The target is a RusA family crossover junction endodeoxyribonuclease from Sutterella.

Target sequence: MHIFVEGEPQGKARPRVVRGHAYTPQKTRDYERLIASTFKQAAFREGFKPIKGPVELTIIARFPVPKSYSKKRREACLRGCEQPTKKPDFDNIAKACGDSLNGLAYDDDSQIVKSTITKIYHQIPGIDVFITSYKPDDS

Starting nanobody, numbered sequentially along its chain: QVQLVETGGGLVQPGGSLRLSCTASGFTVGSRLMTWYRQAPGKQRELVAVILPNSDTANYTDSVRGRFTISRDNTKNMVYLQMNSLKPEDTAVYYCNVNYGSSWGQGTQVTVSS

Backbone model:
Amino acid sequence: MHIFVEGEPQGKARPRVVRGHAYTPQKTRDYERLIASTFKQAAFREGFKPIKGPVELTIIARFPVPKSYSKKRREACLRGCEQPTKKPDFDNIAKACGDSLNGLAYDDDSQIVKSTITKIYHQIPGIDVFITSYKPDDS
Amino acid sequence: QVQLVETGGGLVQPGGSLRLSCTASGFTVGSRLMTWYRQAPGKQRELVAVILPNSDTANYTDSVRGRFTISRDNTKNMVYLQMNSLKPEDTAVYYCNVNYGSSWGQGTQVTVSS
Repeated sequence: MHIFVEGEPQGKARPRVVRGHAYTPQKTRDYERLIASTFKQAAFREGFKPIKGPVELTIIARFPVPKSYSKKRREACLRGCEQPTKKPDFDNIAKACGDSLNGLAYDDDSQIVKSTITKIYHQIPGIDVFITSYKPDDS
Repeated sequence: QVQLVETGGGLVQPGGSLRLSCTASGFTVGSRLMTWYRQAPGKQRELVAVILPNSDTANYTDSVRGRFTISRDNTKNMVYLQMNSLKPEDTAVYYCNVNYGSSWGQGTQVTVSS
């Protein structure tokens, strides 16, 4: 299953502790809802069935090129000569994506036994997410 | 200057195989995200396969998974799409692409017909 979720990549924020209670910031919840709704629409169109076994999750995060960059440097970024080295961190992106698909692509994100995350620059910010059954070699 | 030239298309019967080649110039394919797309008549261009930078890790749309394989040869600066068990639904012009870019080659026609 492949989806593209438009919008600048966001990471799972650490839960904030207020008076001893931990809760997820609104921005993180809104992003997770966007991933989930995008997945639901694609899953319905393609007849996707939730994966019961091991899962591989592949994420390609497309970051906007900073507006302060020269035209020449922007073109180099869009060709892949430079990579984004900015927040959010790769593991936080993976956590936001993995949590958003709980109960949709799989029962629990503990089923994800392999994940790959690649950051690139692009004109249209977003994340590509591939959700597949993981198959070990020579089983 | 970035250039992509697709070759290897042709007419094949259902169940047949083809290997597409993408010759790249102006950049190194090994350190870039490389993709294959296809466009059938009257349809939008759709993603087929992706291979990640500096690795052999690849992924596919569900319609081709298990039948198609993307690979690259860094010494020749080429990307390949091995297409097996071809179906009439695979009929399209196939394009390779770099970094989800807006620069396209002419593509190569694949026709699967009995």

Every structure and effect described here rests on computational prediction rather than measurement.

## Round 1: N59H

The binder's Asn59, in CDR2, hydrogen-bonds to target Thr58 and rests against Phe130. The predicted interaction of the N59H variant loses strength against the starting design. Histidine keeps both contacts and adds packing against Thr58, so the contacts alone do not explain the loss.

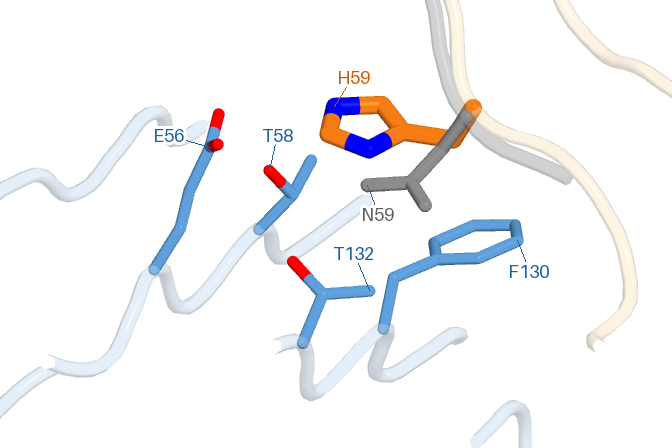
N59H near target Thr58 and Phe130, with the old side chain gray, the new one orange and target residues blue. In every panel, a dashed line is a polar contact in that particular model; the text follows the consensus of the predictions, so the two can differ.

## Round 2: V50I and N99R

V50I alters a CDR2 valine touching target Phe130, while N99R replaces a CDR3 asparagine that touches target Arg79 and hydrogen-bonds to the backbone of Leu78 and Tyr121. If the binder takes on both, its engagement will likely be severely impaired. No reliable pose emerges, and this round cannot separate the two substitutions.

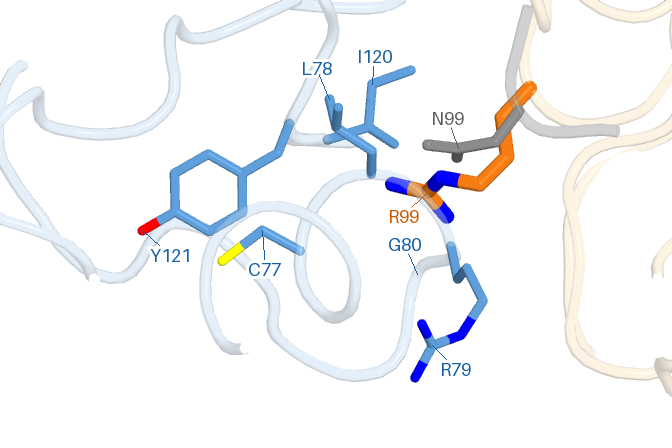
N99R with target Leu78, Arg79 and Tyr121.

## Round 3: N59Y

N59Y puts a larger ring in place of the asparagine beside target Thr58 and Phe130. Predicted binding goes down sharply. Tyrosine keeps both partners and adds a hydrogen bond to target Glu56, but binder Val50 loses Phe130. Taken with histidine, this suggests that increasing bulk here is increasingly hard to accommodate.

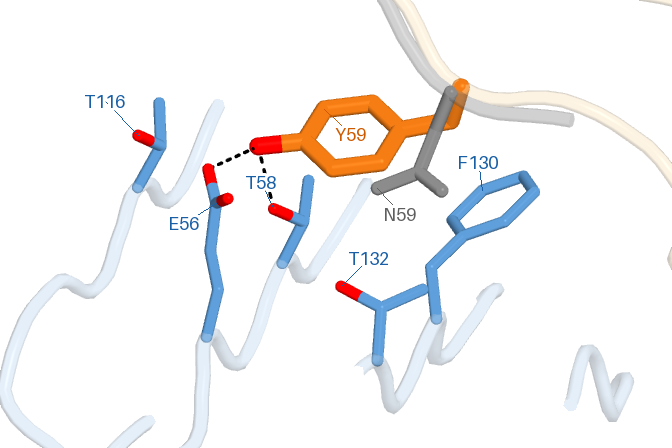
N59Y with target Glu56, Thr58 and Phe130.

## Round 4: N99R

N99R alone replaces the asparagine bonded to the target backbone at Leu78 and Tyr121. Its computed effect on binding is strongly detrimental. The pose is again uncertain, so arginine does harm even without V50I, perhaps because a long, positive side chain is unwelcome near target Arg79.

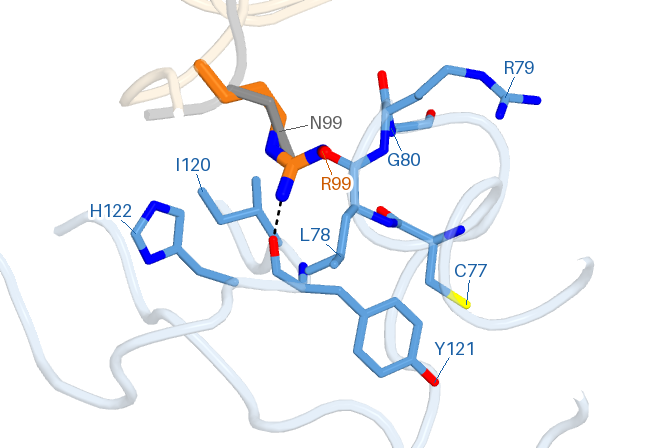
N99R with target Leu78, Arg79, Tyr121 and His122.

## Round 5: R32K and L33D

In CDR1, R32K replaces an arginine that hydrogen-bonds to the backbone of target Arg79 and touches Gly80 and Cys81; L33D replaces a leucine lying against target Ile60. Versus the starting design, the pair is predicted to bind far worse. The binder cannot be placed with confidence. A carboxylate against nonpolar Ile60 is a plausible cause, although neither substitution is isolated.

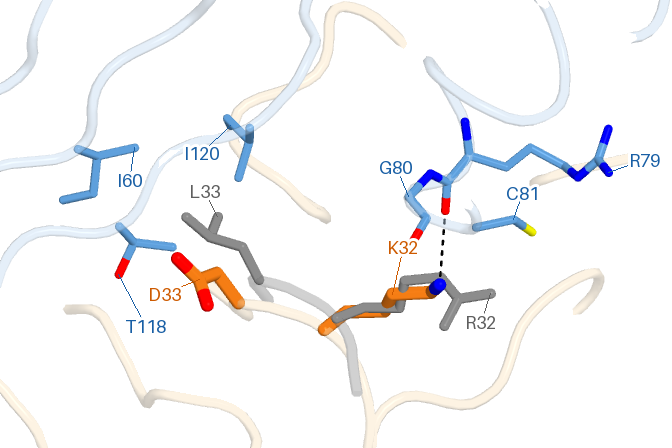
R32K and L33D with target Ile60, Arg79, Gly80 and Cys81.

## Round 6: L52Y

The binder's Leu52, in CDR2, contacts target Ile60 and Thr116. Modelled binding after L52Y is much worse than that of the starting design. Tyrosine keeps Ile60 but exchanges Thr116 for Thr58, which suggests that a broad, flat ring fits these strands less well than a compact, branched chain.

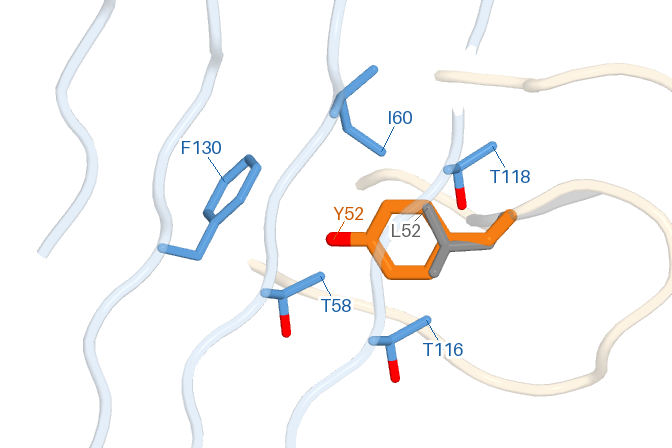
L52Y with target Thr58, Ile60 and Thr116.

## Round 7: V50L and N99D

V50L changes the valine on target Phe130, and N99D the asparagine bonded to the backbone of target Leu78 and Tyr121. The predicted interaction loses much of its strength against the starting design. There is no dependable pose to inspect. Aspartate's side chain cannot donate hydrogen bonds to backbone carbonyls, which may matter, but V50L could also contribute.

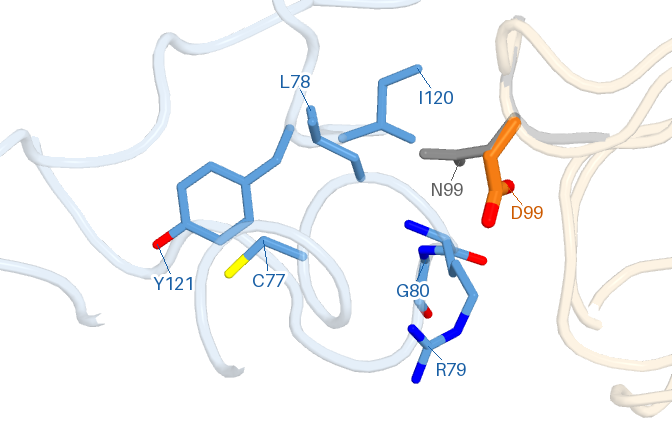
N99D, laid onto the earlier design's pose, with target Leu78, Arg79 and Tyr121.

## Round 8: P53Q and S102T

P53Q replaces a CDR2 proline resting on target Thr118, and S102T a CDR3 serine with no consistent contact. With both, engagement with the target will likely be enhanced, and this variant becomes the best design so far.

Gln53 hydrogen-bonds to Thr118 while still packing against it, and Thr102 grazes target Gln123. Binder Leu52 and Thr57 also gain contacts with target Thr118 and Thr116, respectively. An amide paired with a threonine hydroxyl could explain the gain, but the credit cannot be assigned to either substitution alone.

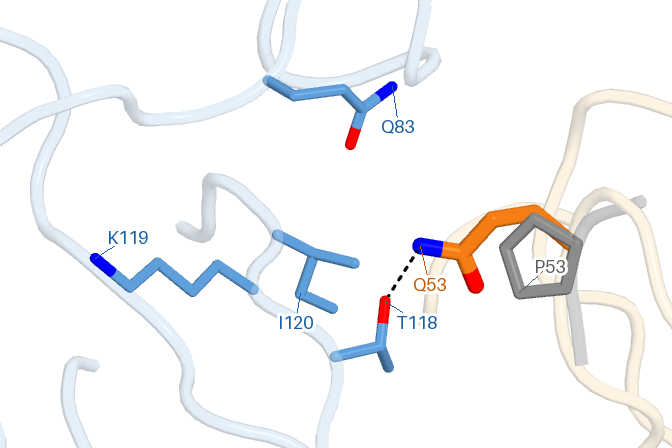
P53Q with target Thr118, Lys119 and Ile120.

## Round 9: R32Y

R32Y replaces the arginine lying along the target's Arg79, Gly80 and Cys81. Predicted binding falls below that of the best design so far. Tyrosine keeps only Gly80, and binder Asn99 loses its bond to target Tyr121. The rigid ring may follow this loop less well than a flexible chain.

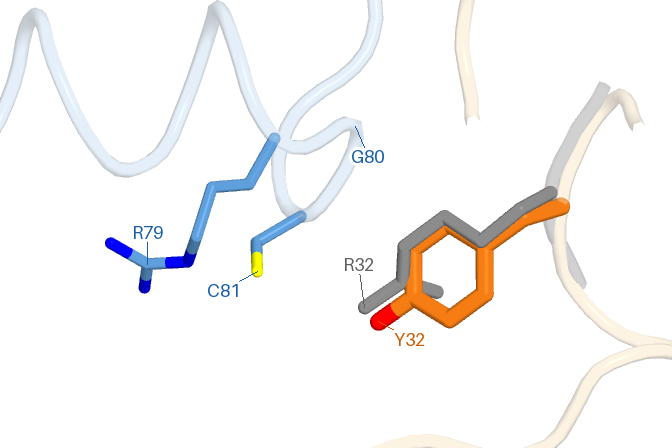
R32Y with target Arg79, Gly80 and Cys81.

## Round 10: Y100G

Y100G removes a CDR3 tyrosine that packs against target Ile60, Arg62, Ile120, His122 and Asp128, and whose backbone hydrogen-bonds to His122. The computed effect on binding is favorable, and Y100G is carried forward alongside P53Q and S102T.

Gly100 instead forms a main-chain hydrogen bond with the backbone of target Leu78. Framework Asp62 gains contacts with target Met1, His2 and Glu46, while some packing against Cys81 and Thr118 disappears. Glycine's flexibility may let CDR3 approach the end of the target helix and the whole binder settle differently, outweighing the lost ring contacts.

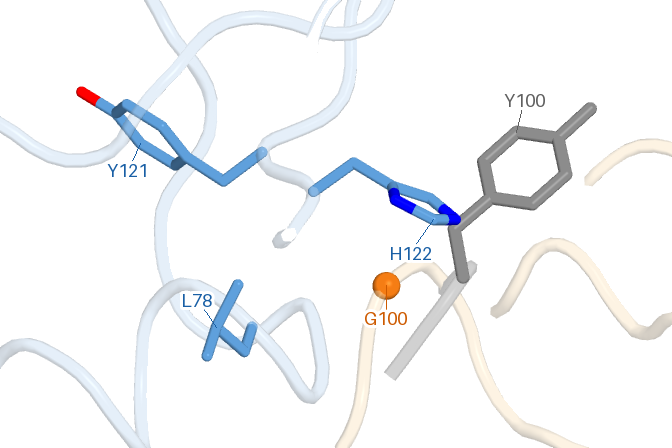
Y100G, with the old binder laid onto the new pose, and target Leu78, Tyr121 and His122.

## Round 11: V98T

V98T introduces a hydroxyl where a CDR3 valine now leans on target Arg79. Versus the best design so far, the variant is expected to bind worse. Threonine only brushes Leu78 and Arg79, and binder Gln53 and Asn59 lose their hydrogen bonds. Since the two side chains are similar in shape, valine's nonpolar surface probably matters.

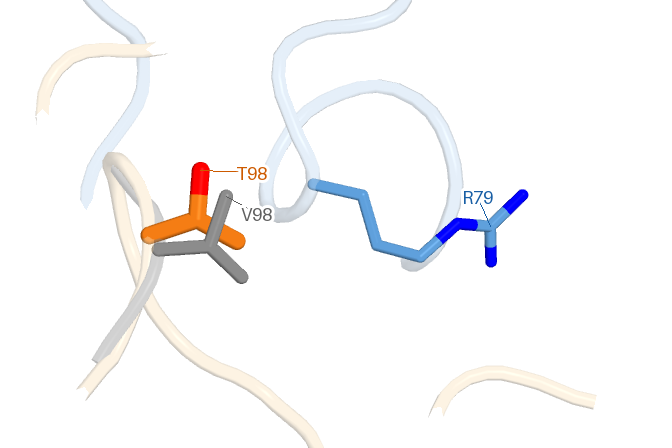
V98T with target Arg79.

## Round 12: G100K

G100K adds a long, charged side chain to the glycine bonded to target Leu78. Modelled binding is far worse than that of the best design so far. Lysine finds no lasting partner and the pose shifts, with CDR1 losing contacts to target Ile60, Arg79 and Gly80. The arrangement that glycine permits appears to be lost without any compensating packing.

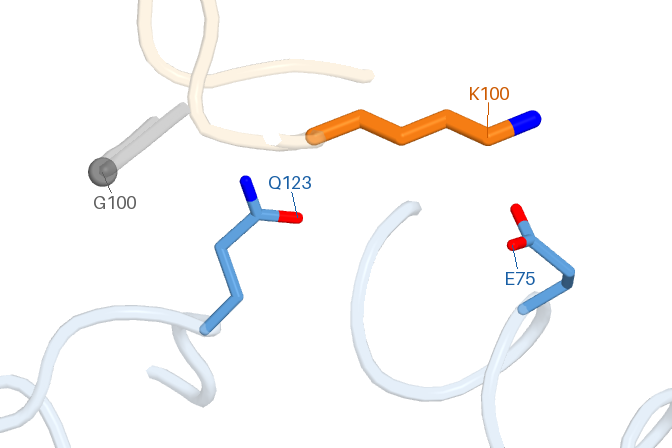
G100K, with the old binder laid onto the new pose, and target Glu75 and Gln123.

## Round 13: N99F

The binder's Asn99 now lies against target Arg79 and Gly80. The predicted interaction of the N99F variant roughly keeps the strength of the best design so far, and the substitution is not retained. Phenylalanine reaches target Ile60, Arg62, Ile120 and His122, much of the patch once covered by binder Tyr100, but Gly100 loses its bond to Leu78. Gain and loss may cancel, with an uncharged ring tolerated better than the charges tried earlier.

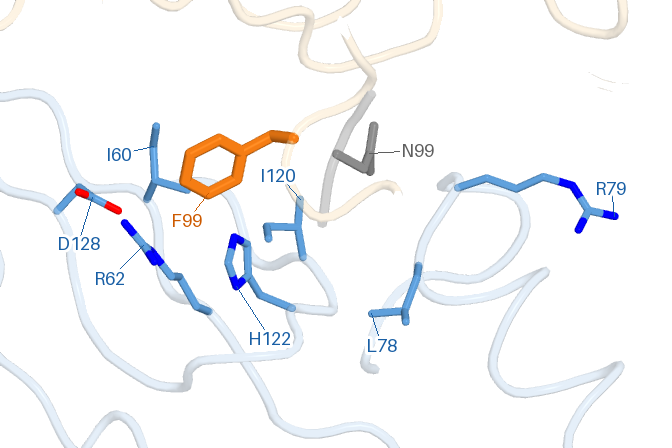
N99F with target Ile60, Arg62, Ile120 and His122.

## Round 14: Q53P and G100F

Q53P removes the glutamine bonded to target Thr118, and G100F the glycine bonded to target Leu78. If the binder takes on both, its engagement will likely be impaired. Proline touches Thr118 without a hydrogen bond, while phenylalanine recovers the contacts that tyrosine held before Y100G. This apparent return toward the starting arrangement may explain the loss, though each substitution's share is unknown.

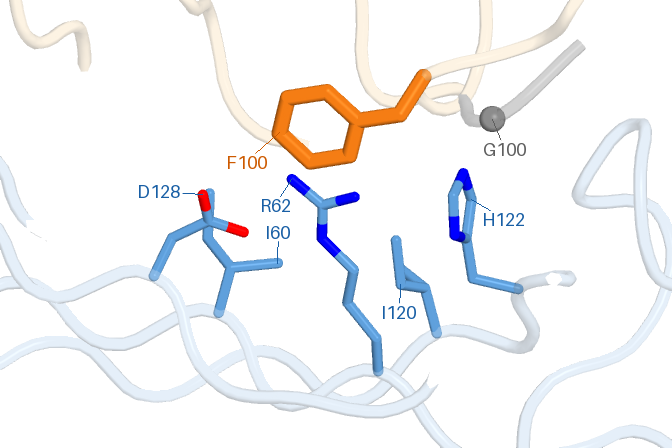
G100F, with the old binder laid onto the new pose, and target Ile60, Arg62, Ile120, His122 and Asp128.

## Round 15: R32L

R32L replaces the arginine that bonds to the backbone of target Arg79 and touches Gly80. Predicted binding stays about level, and the design keeps arginine. Leucine retains only Gly80, while binder Asn99 gains hydrogen bonds to the backbone of target Cys77 and Leu78. Aliphatic packing, perhaps helped by these new bonds, seems sufficient without the charge.

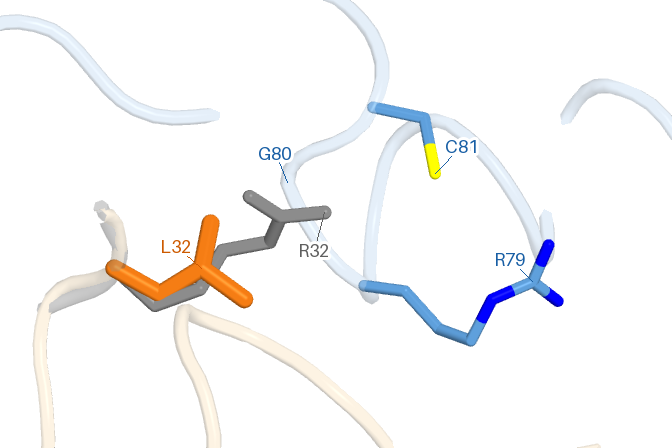
R32L with target Arg79, Gly80 and Cys81.

## Round 16: V50I and G100N

V50I enlarges the valine on target Ile60 and Phe130, and G100N replaces the glycine paired with target Leu78. Their computed effect on binding is strongly detrimental. Ile50 keeps both partners, whereas Asn100 bonds to target His122 instead, and binder Leu33, Leu52 and Gln53 each lose a contact. Losing glycine is a plausible cause, but V50I is never tested alone.

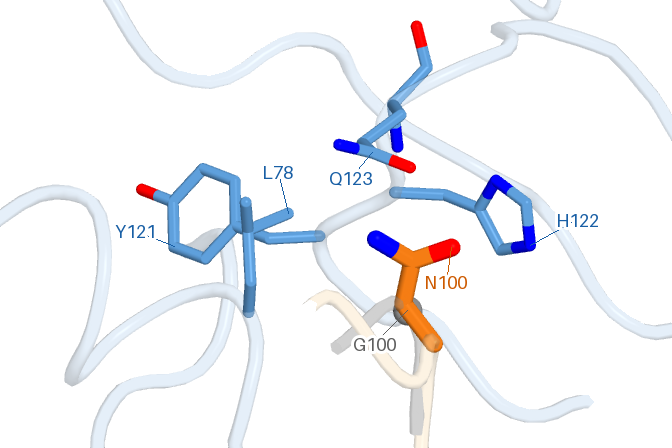
G100N with target Leu78 and His122.

## Round 17: G100D

G100D places an acid at the glycine bonded to target Leu78. Versus the best design so far, the variant is predicted to bind much worse. Aspartate forms a salt bridge with target Arg62 and hydrogen bonds with His122, yet binder residues 100 and 101 both lose their backbone bonds to Leu78. The new polar contacts apparently cannot repay that loss and the cost of stripping water from a carboxylate.

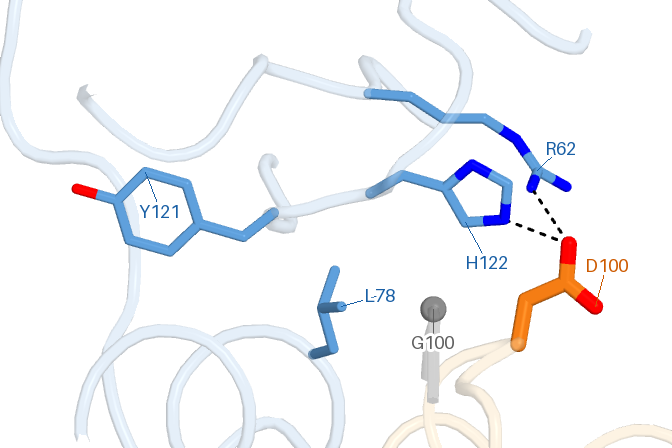
G100D with target Arg62, Leu78 and His122.

## Round 18: R32G

R32G removes the side chain that engages target Arg79 and Gly80. Modelled binding is worse than that of the best design so far. Glycine makes no persistent contact. Together with the leucine and tyrosine results, this suggests that the loop needs a side chain against it, preferably an aliphatic one.

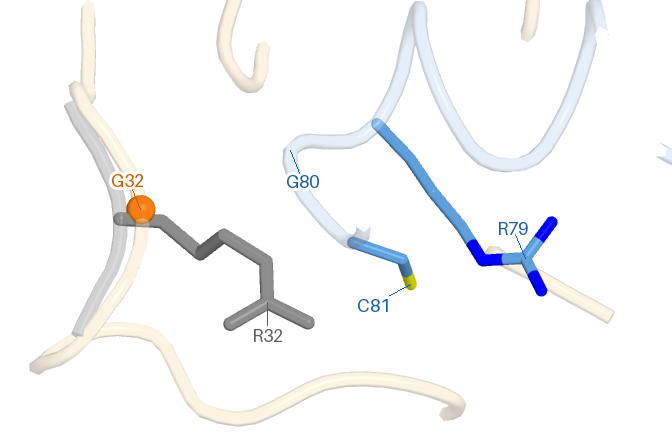
R32G with target Arg79, Gly80 and Cys81.

## What the predictions favor

The best design overall comes from round 10 and carries P53Q, Y100G and S102T. It is predicted to bind far better than the starting nanobody, with a confidently modelled interface.

Final sequence: QVQLVETGGGLVQPGGSLRLSCTASGFTVGSRLMTWYRQAPGKQRELVAVILQNSDTANYTDSVRGRFTISRDNTKNMVYLQMNSLKPEDTAVYYCNVNGGTSWGQGTQVTVSS

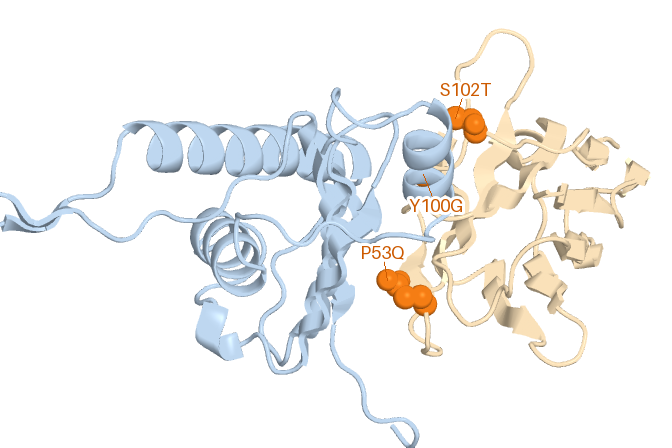
The final complex, with the target pale blue, the binder pale orange and side chains that differ from the start as orange spheres.

Against the target's strands, the predictions favor compact nonpolar residues, with binder Leu33, Val50 and Leu52 gathered around target Ile60. Beside them, the amides of binder Gln53 and Asn59 hydrogen-bond to target Thr118 and Thr58, while framework Asp62 holds the target's N-terminal backbone. Rings fare poorly at binder positions 52 and 59.

Around target Leu78 to Gly80, the predictions favor arginine or leucine at binder position 32, nonpolar valine at 98 and an uncharged residue at 99. Binder Gly100 and Gly101 pair with the Leu78 backbone, and Thr102 hydrogen-bonds to target Glu75. The choices to avoid are tyrosine or glycine at 32, a hydroxyl at 98 and, above all, charge at 99 or 100. At position 100, the predictions favor a close backbone approach over additional side-chain contacts.